Side-chain swaps in a nanobody against a phage tail assembly protein

The target was a phage tail assembly protein from Eubacteriales, or possibly one domain of it. Its site was largely helical, with adjoining strands and loops, and mixed charged side chains with nonpolar patches.

Target sequence: MEEKRTEKQETAVQEEAAPKRKNDWKVIRLSKAVMHMGNPVRELDLTGLDSLTLDDMTELYNLYEELGGTGTIMQESSLLFAKLVTQRLTGLTMETLGQIPAKDAVKLKNRLYRFFYMSV

Starting nanobody sequence: QVQLQESGGGLVQPGGSLRLSCAASGFNFRTYALSWVRQAPGEGREWVSYISANQSLTYYADSVKGRFTIARDNVKNTLYLLMDSLKSDDTAVYYCARVSGVLYSPSDILTNLVWGQGTQVTVSS

Residues are numbered sequentially along each chain, not by an antibody scheme. All structures and effects on binding were computed, so they are plausible estimates and not measurements.

In the starting model, the binder's first recognition loop, CDR1, lay against target Ser51, Asp56, Glu59 and Arg88. CDR2 met target His36, Asp45, Thr47 and Leu89, while CDR3 covered target Leu63, Leu67 and Met94. Each design was made from the current lead, the best sequence up to that point.

1. The Tyr32Arg variant showed about the same predicted binding as the start. In CDR1, tyrosine had hydrogen-bonded to target Glu59 and Arg88 while resting against the latter. Arginine still lay along Arg88 and formed a salt bridge with Glu59, but repulsion between the neighbouring positive charges may have cancelled that attraction. The start remained the current lead.

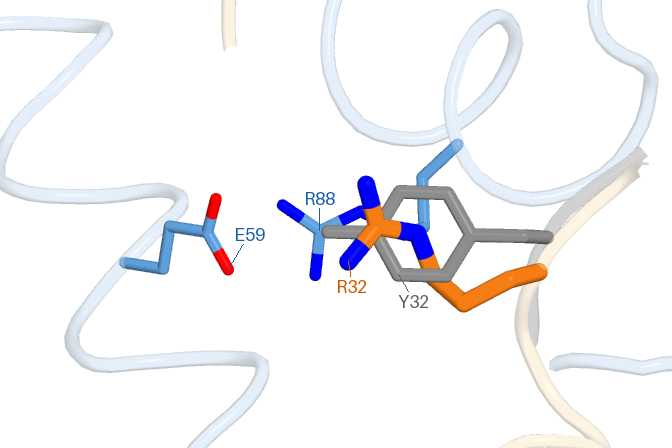
Tyr32Arg beside target Glu59 and Arg88, with the old side chain gray, the new one orange and target residues blue. Only one of the repeated predictions is pictured each time, with dashes for its possible hydrogen bonds; the text counts only contacts that most of the models share.

2. Thr31Tyr with Ile109Gln probably left the binder holding the target far less tightly, according to the prediction. Thr31 in CDR1 had fitted against target Ser51 and Leu52 and hydrogen-bonded to Arg88, while Ile109 in CDR3 had touched target Met37. The variant could not be placed reliably on the target. Crowding by the ring or loss of a nonpolar contact could have been responsible, and neither swap was kept.

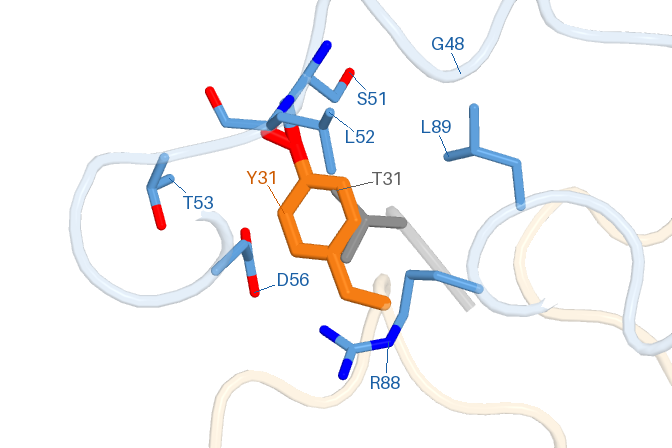
Thr31Tyr among target residues including Ser51, Leu52, Asp56 and Arg88.

3. Versus the current lead, Gly101Leu was predicted to bind far worse. This CDR3 glycine had grazed target Leu63 and Gln87, and leucine grazed only Gln87. The binder shifted, its Val102 leaving target Leu67 and its Tyr104 losing a backbone hydrogen bond to target Met94. The loop may have needed glycine's small size or backbone freedom, and glycine stayed.

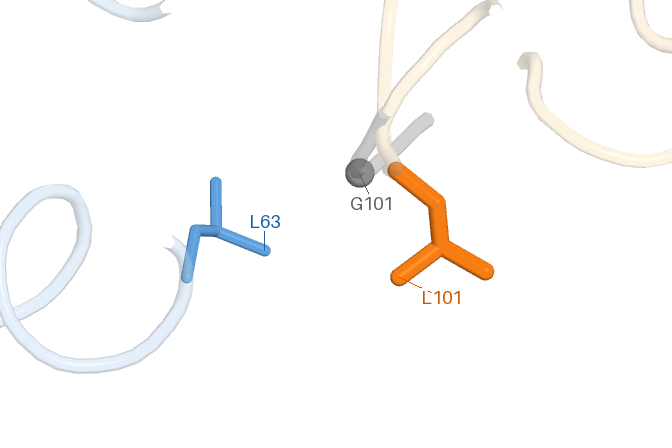
Gly101Leu near target Leu63.

4. When Tyr32Asp was made, the binder was predicted to bind worse. The short aspartate scarcely reached target Arg88 and made none of tyrosine's hydrogen bonds. Binder Arg98 gained a salt bridge to target Glu59, though it also approached the like charge of Arg88. Losing the broad contact with Arg88 plausibly contributed, as might adding an acid near Glu59. The swap was dropped.

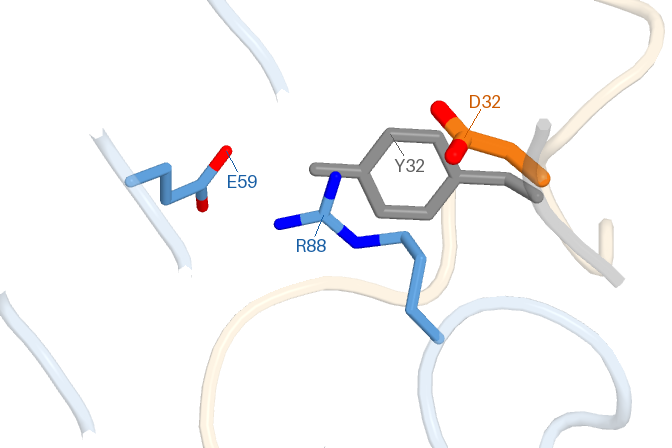
Tyr32Asp with target Glu59 and Arg88.

5. With Tyr32His, the binder was expected to bind about as tightly as before. Histidine preserved both the packing and the hydrogen bond with target Arg88 but gave up the bond to Glu59. Taken with the arginine and aspartate designs, this suggested that lying against Arg88 mattered more than bonding to Glu59. The current lead kept its tyrosine.

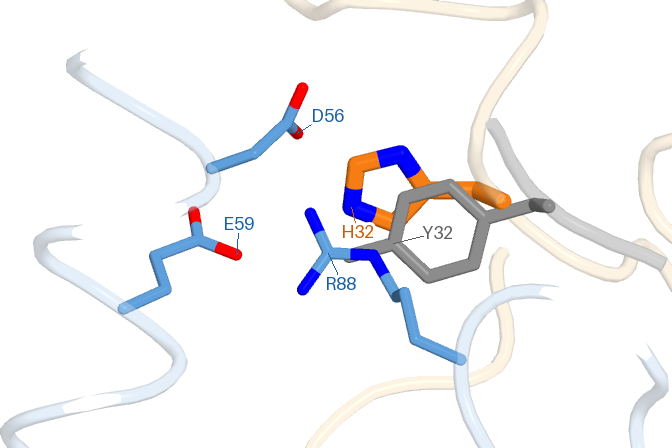
Tyr32His with target Asp56, Glu59 and Arg88.

6. It seemed that Ala33Val left the predicted affinity higher. In CDR1, alanine had shared a backbone hydrogen bond with target Arg88 and touched Thr90, whereas valine lightly brushed target Gln87, Arg88, Thr90 and Gly91. Around it, the backbone of binder Thr31 bonded to Arg88, binder Tyr50 bonded to the Gly91 backbone, and binder Tyr59 met target His36. Other contacts lapsed, including the bond from binder Ser56 to target Asp45. The branched side chain may have helped by resettling its neighbours, and this design became the current lead.

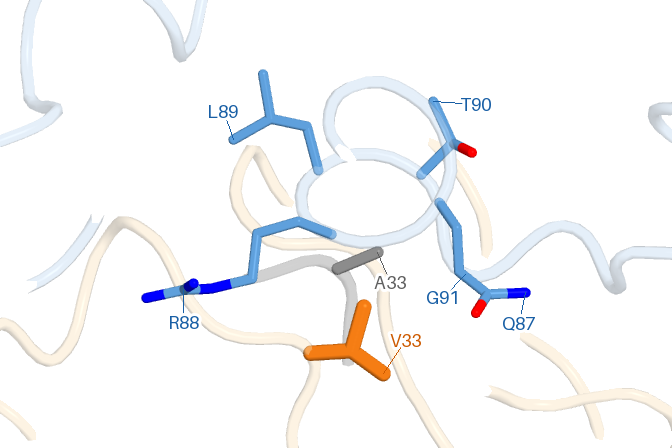
Ala33Val beside the target stretch from Gln87 to Gly91.

7. The Gln55Gly variant showed improved binding in the prediction. Neither residue at this CDR2 position made lasting contact with the target, so the contacts did not explain the gain. Glycine can adopt backbone angles that strain other residues and may have eased a turn in the loop. The swap was carried forward.

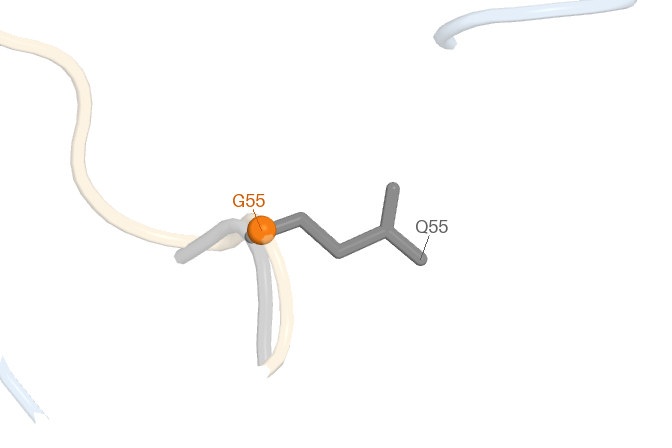
Gln55Gly, with the old binder laid onto the new pose and no target residue near enough to draw.

8. Leu57Met together with Leu113Ser probably left the modelled binder holding on more tightly. Leu57 in CDR2 had rested on target Thr90, which methionine only skimmed, and position 113 in CDR3 had no consistent target contact before or after. These contacts offered no clear reason for the gain, and neither swap could be credited alone. Both entered the current lead.

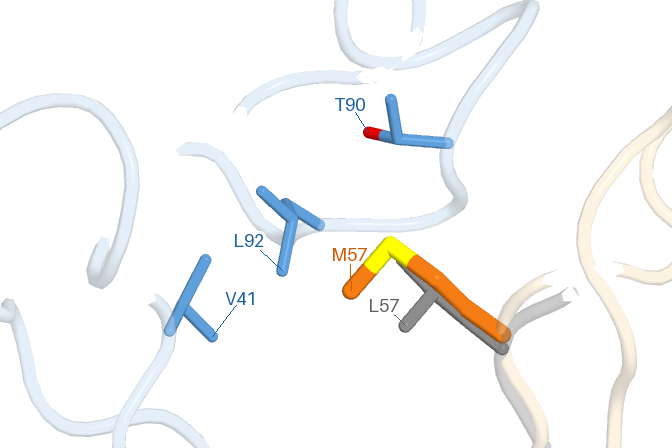
Leu57Met with target Val41, Thr90 and Leu92.

9. Compared with the current lead, Ser52Lys was computed to bind far worse. Like serine, the CDR2 lysine touched target Thr90, and it added a salt bridge to target Asp45. However, hydrogen bonds disappeared between binder Asn54 and target Thr47, binder Ser56 and target Asp45, and binder Tyr59 and the target Thr90 backbone. The long side chain apparently disrupted a polar network worth more than the new charge pair, and serine was retained.

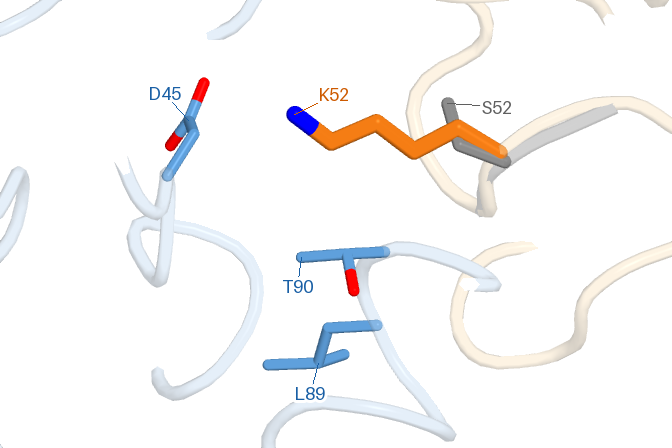
Ser52Lys near target Asp45, Leu89 and Thr90, with the old binder laid onto the new pose.

10. Once Ala53Glu was made, the binder was predicted to bind worse. Glutamate preserved this CDR2 position's backbone hydrogen bond and packing with target Leu89, but neighbouring binder Asn54 lost its bond to target Thr47. Extra bulk or charge may have been hard to accommodate where the two backbones met. The swap was set aside.

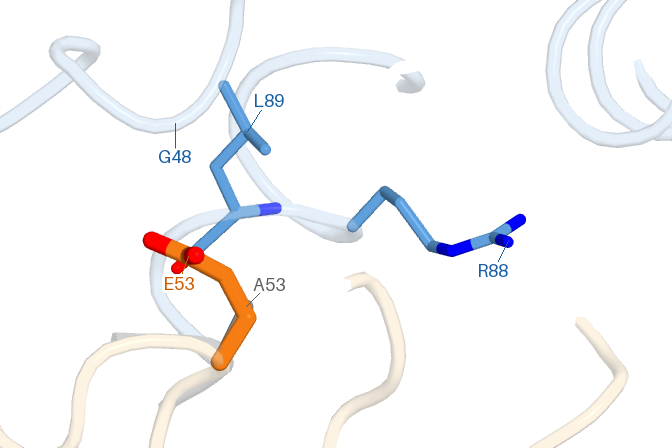
Ala53Glu with target Gly48, Arg88 and Leu89.

11. With Ala53Leu, the binder was expected to bind less tightly. Leucine still touched target Leu89 but lost the backbone bond to it. In CDR1, binder Asn28 lost its hydrogen bonds to target Ser51 and Asp56, and binder Arg30 parted from Ser51. Since both a charged and a nonpolar replacement fared worse, size was the likelier shared problem. Alanine stayed.

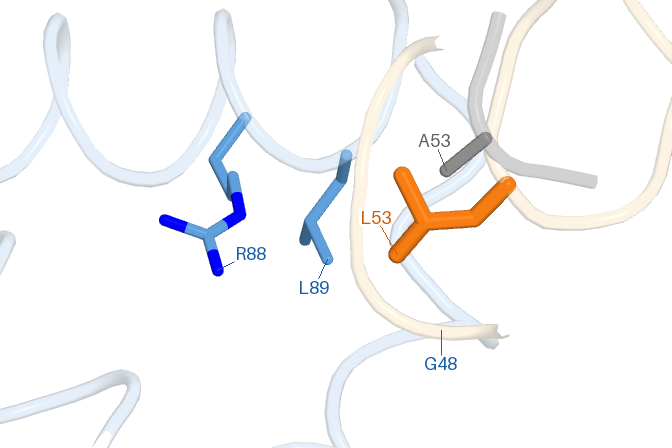
Ala53Leu with target Gly48, Arg88 and Leu89.

12. Asn28Ser combined with Thr31Pro appeared to leave the computed affinity far lower. In CDR1, serine kept the bond to the target Ser51 backbone but not the one to target Asp56. Proline still sat against target Ser51 and Leu52, yet lost threonine's contacts with Asp56 and its backbone bond to target Arg88. Binder Tyr32 picked up contacts with Asp56, evidently without making up the difference. Proline's rigid ring may have constrained the loop, but the two effects could not be separated, and both swaps were dropped.

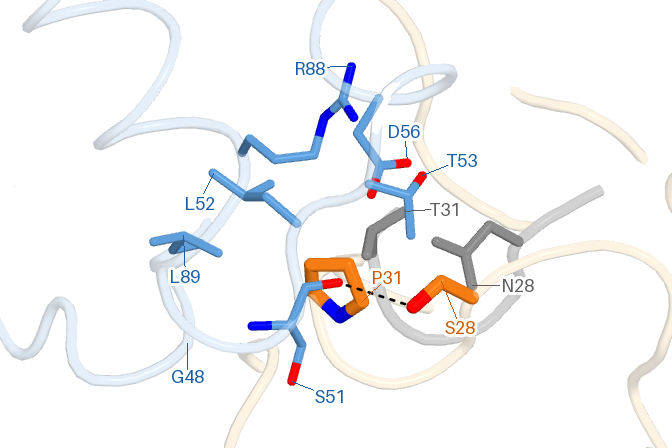
Thr31Pro and Asn28Ser among target residues including Ser51, Leu52, Asp56 and Arg88.

13. The Leu103Ser variant showed essentially unchanged predicted binding. This CDR3 leucine had leaned on target Gln87 and bonded through its backbone to Gln87 and Met94, whereas serine made only glancing contact with target Gln87 and Glu95. Binder Val102 took over a backbone bond to Gln87 and reached target Glu66, and binder Tyr50 met target Met37. These gains may have offset the losses here and at binder Tyr59. The current lead stood.

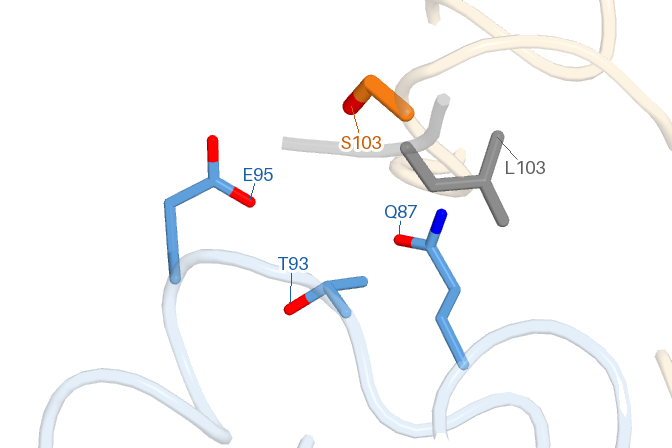
Leu103Ser with target Gln87, Thr93 and Glu95.

14. Tyr32Glu with Leu103Arg was predicted to leave the binder holding the target far less tightly. Glutamate formed a salt bridge with target Arg88, but lost tyrosine's packing and sat near the negative charges of target Asp56 and Glu59. Arginine traded leucine's contacts with target Gln87 and Met94 for a salt bridge to Glu95. A penalty for an acid at binder position 32 would fit the Tyr32Asp result, although the arginine could also have contributed. Neither swap was kept.

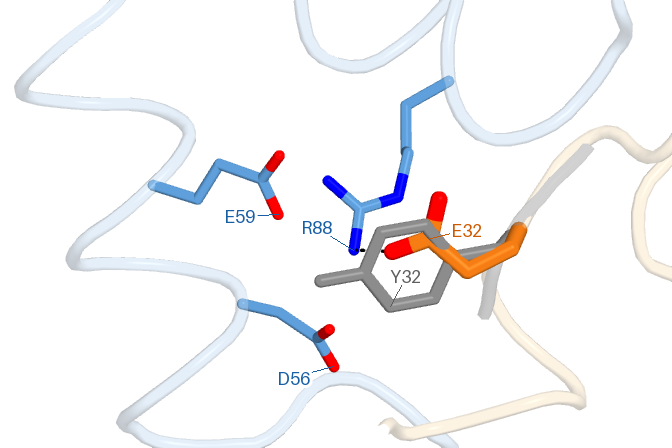
Tyr32Glu with target Asp56, Glu59 and Arg88.

15. Against the current lead, Ser105Tyr was modelled as binding about equally well. Serine in CDR3 had only skirted target Thr93 and Glu95, while tyrosine lay against Glu95. A ring beside this charged side chain apparently added little, and it was not carried forward.

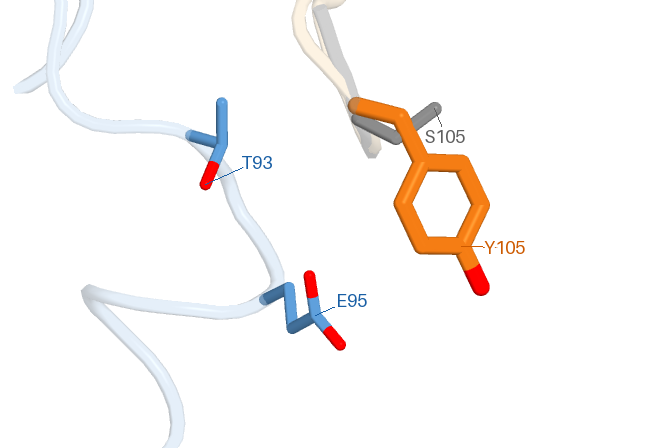
Ser105Tyr with target Thr93 and Glu95.

16. When Tyr59Phe was made, the binder was predicted to bind about as well as before. The CDR2 ring stayed against target His36 and Met37. Removing its hydroxyl cost the hydrogen bond to the target Thr90 backbone, and contacts with target Gly91 and Leu92 also went, suggesting that these were dispensable while the ring remained seated. The current lead kept tyrosine.

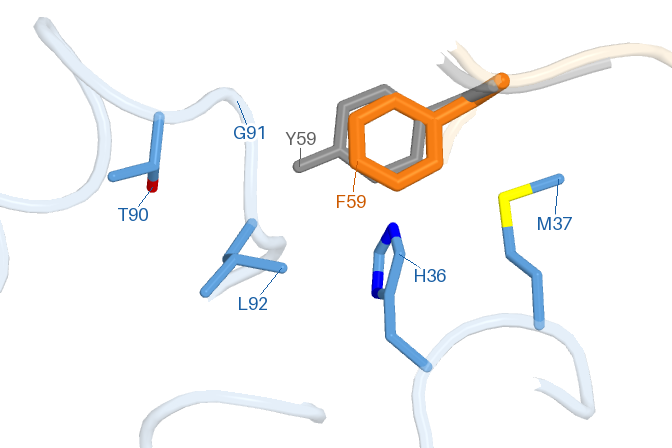
Tyr59Phe with target His36, Met37, Thr90, Gly91 and Leu92.

17. With Leu103Gly, the binder was expected to bind about as tightly as the current lead. Glycine lost leucine's backbone bonds and retained only faint contact with target Gln87. As with serine, binder Val102 engaged target Gln87 and Glu66 and binder Tyr50 met target Met37, while binder Tyr59 lost contacts. The leucine side chain therefore seemed unnecessary, but its removal brought no advantage and was not adopted.

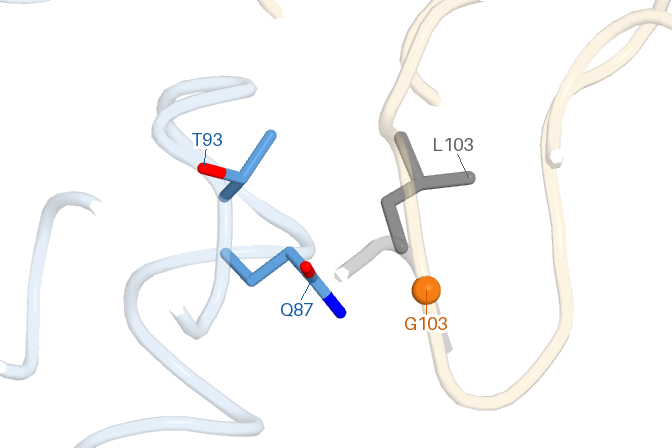
Leu103Gly with target Gln87 and Thr93.

18. It seemed that Ser100Asp left the predicted affinity about where it was. Serine and aspartate alike made only marginal contact with target Leu63, so this CDR3 position probably lay too far from the target for the charge to matter much. The current lead was unchanged.

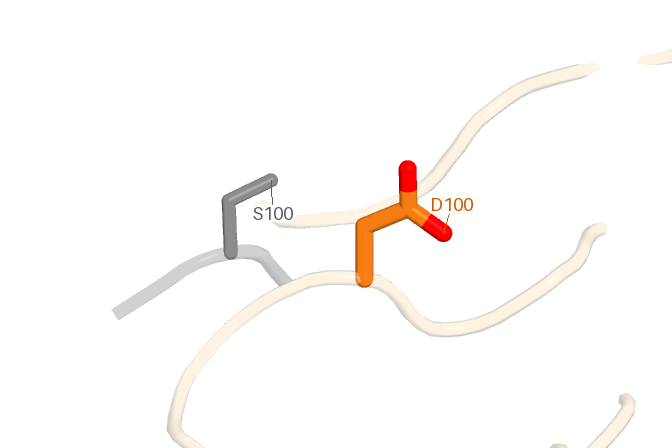
Ser100Asp, with no target residue near enough to draw.

The best design overall was design 8, which carried Ala33Val, Gln55Gly, Leu57Met and Leu113Ser. It was predicted to bind far better than the start, and its interface was modelled with confidence.

Final sequence: QVQLQESGGGLVQPGGSLRLSCAASGFNFRTYVLSWVRQAPGEGREWVSYISANGSMTYYADSVKGRFTIARDNVKNTLYLLMDSLKSDDTAVYYCARVSGVLYSPSDILTNSVWGQGTQVTVSS

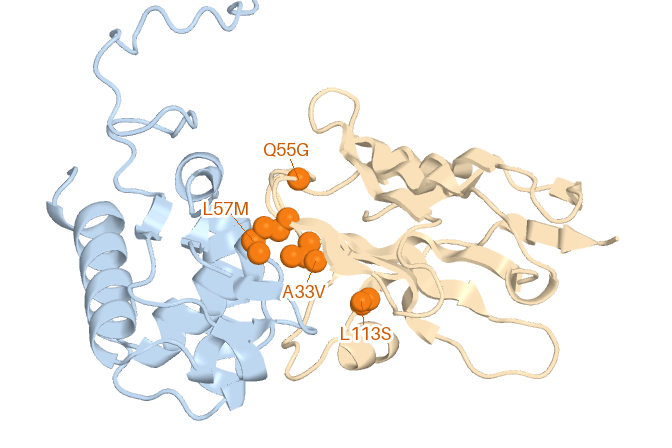
The whole final complex, with the target pale blue, the binder pale orange and the side chains that differ from the start as orange spheres.

For this target, the predictions favored a CDR1 that hydrogen-bonded to the charged patch of target Asp56, Glu59 and Arg88. Binder Asn28 and Thr31 served there, alongside a residue at 32 able to lie against Arg88, whether tyrosine, histidine or arginine. Valine was preferred to alanine at binder position 33, where it finally rested on target Gly91.

In CDR2 they favored small residues, with serine at 52, alanine at 53 and glycine at 55, and with binder Asn54 and Ser56 supplying hydrogen bonds around target Asp45 and Thr47. Tyrosine or phenylalanine at binder position 59 covered target His36 and Met37. Binder Met57 and Ser113 were supported only as a pair. In CDR3, the favored arrangement kept Gly101, set nonpolar Val102 against target Leu63, Leu67 and Met94, and used backbone hydrogen bonds. Binder positions 100, 103 and 105 tolerated the single swaps tried.

The predictions disfavored bulk at binder positions 52, 53 and 101, an acid at 32, and both paired swaps that replaced Thr31. A new salt bridge was no assurance of better predicted binding, particularly where it came at the cost of existing packing and hydrogen bonds.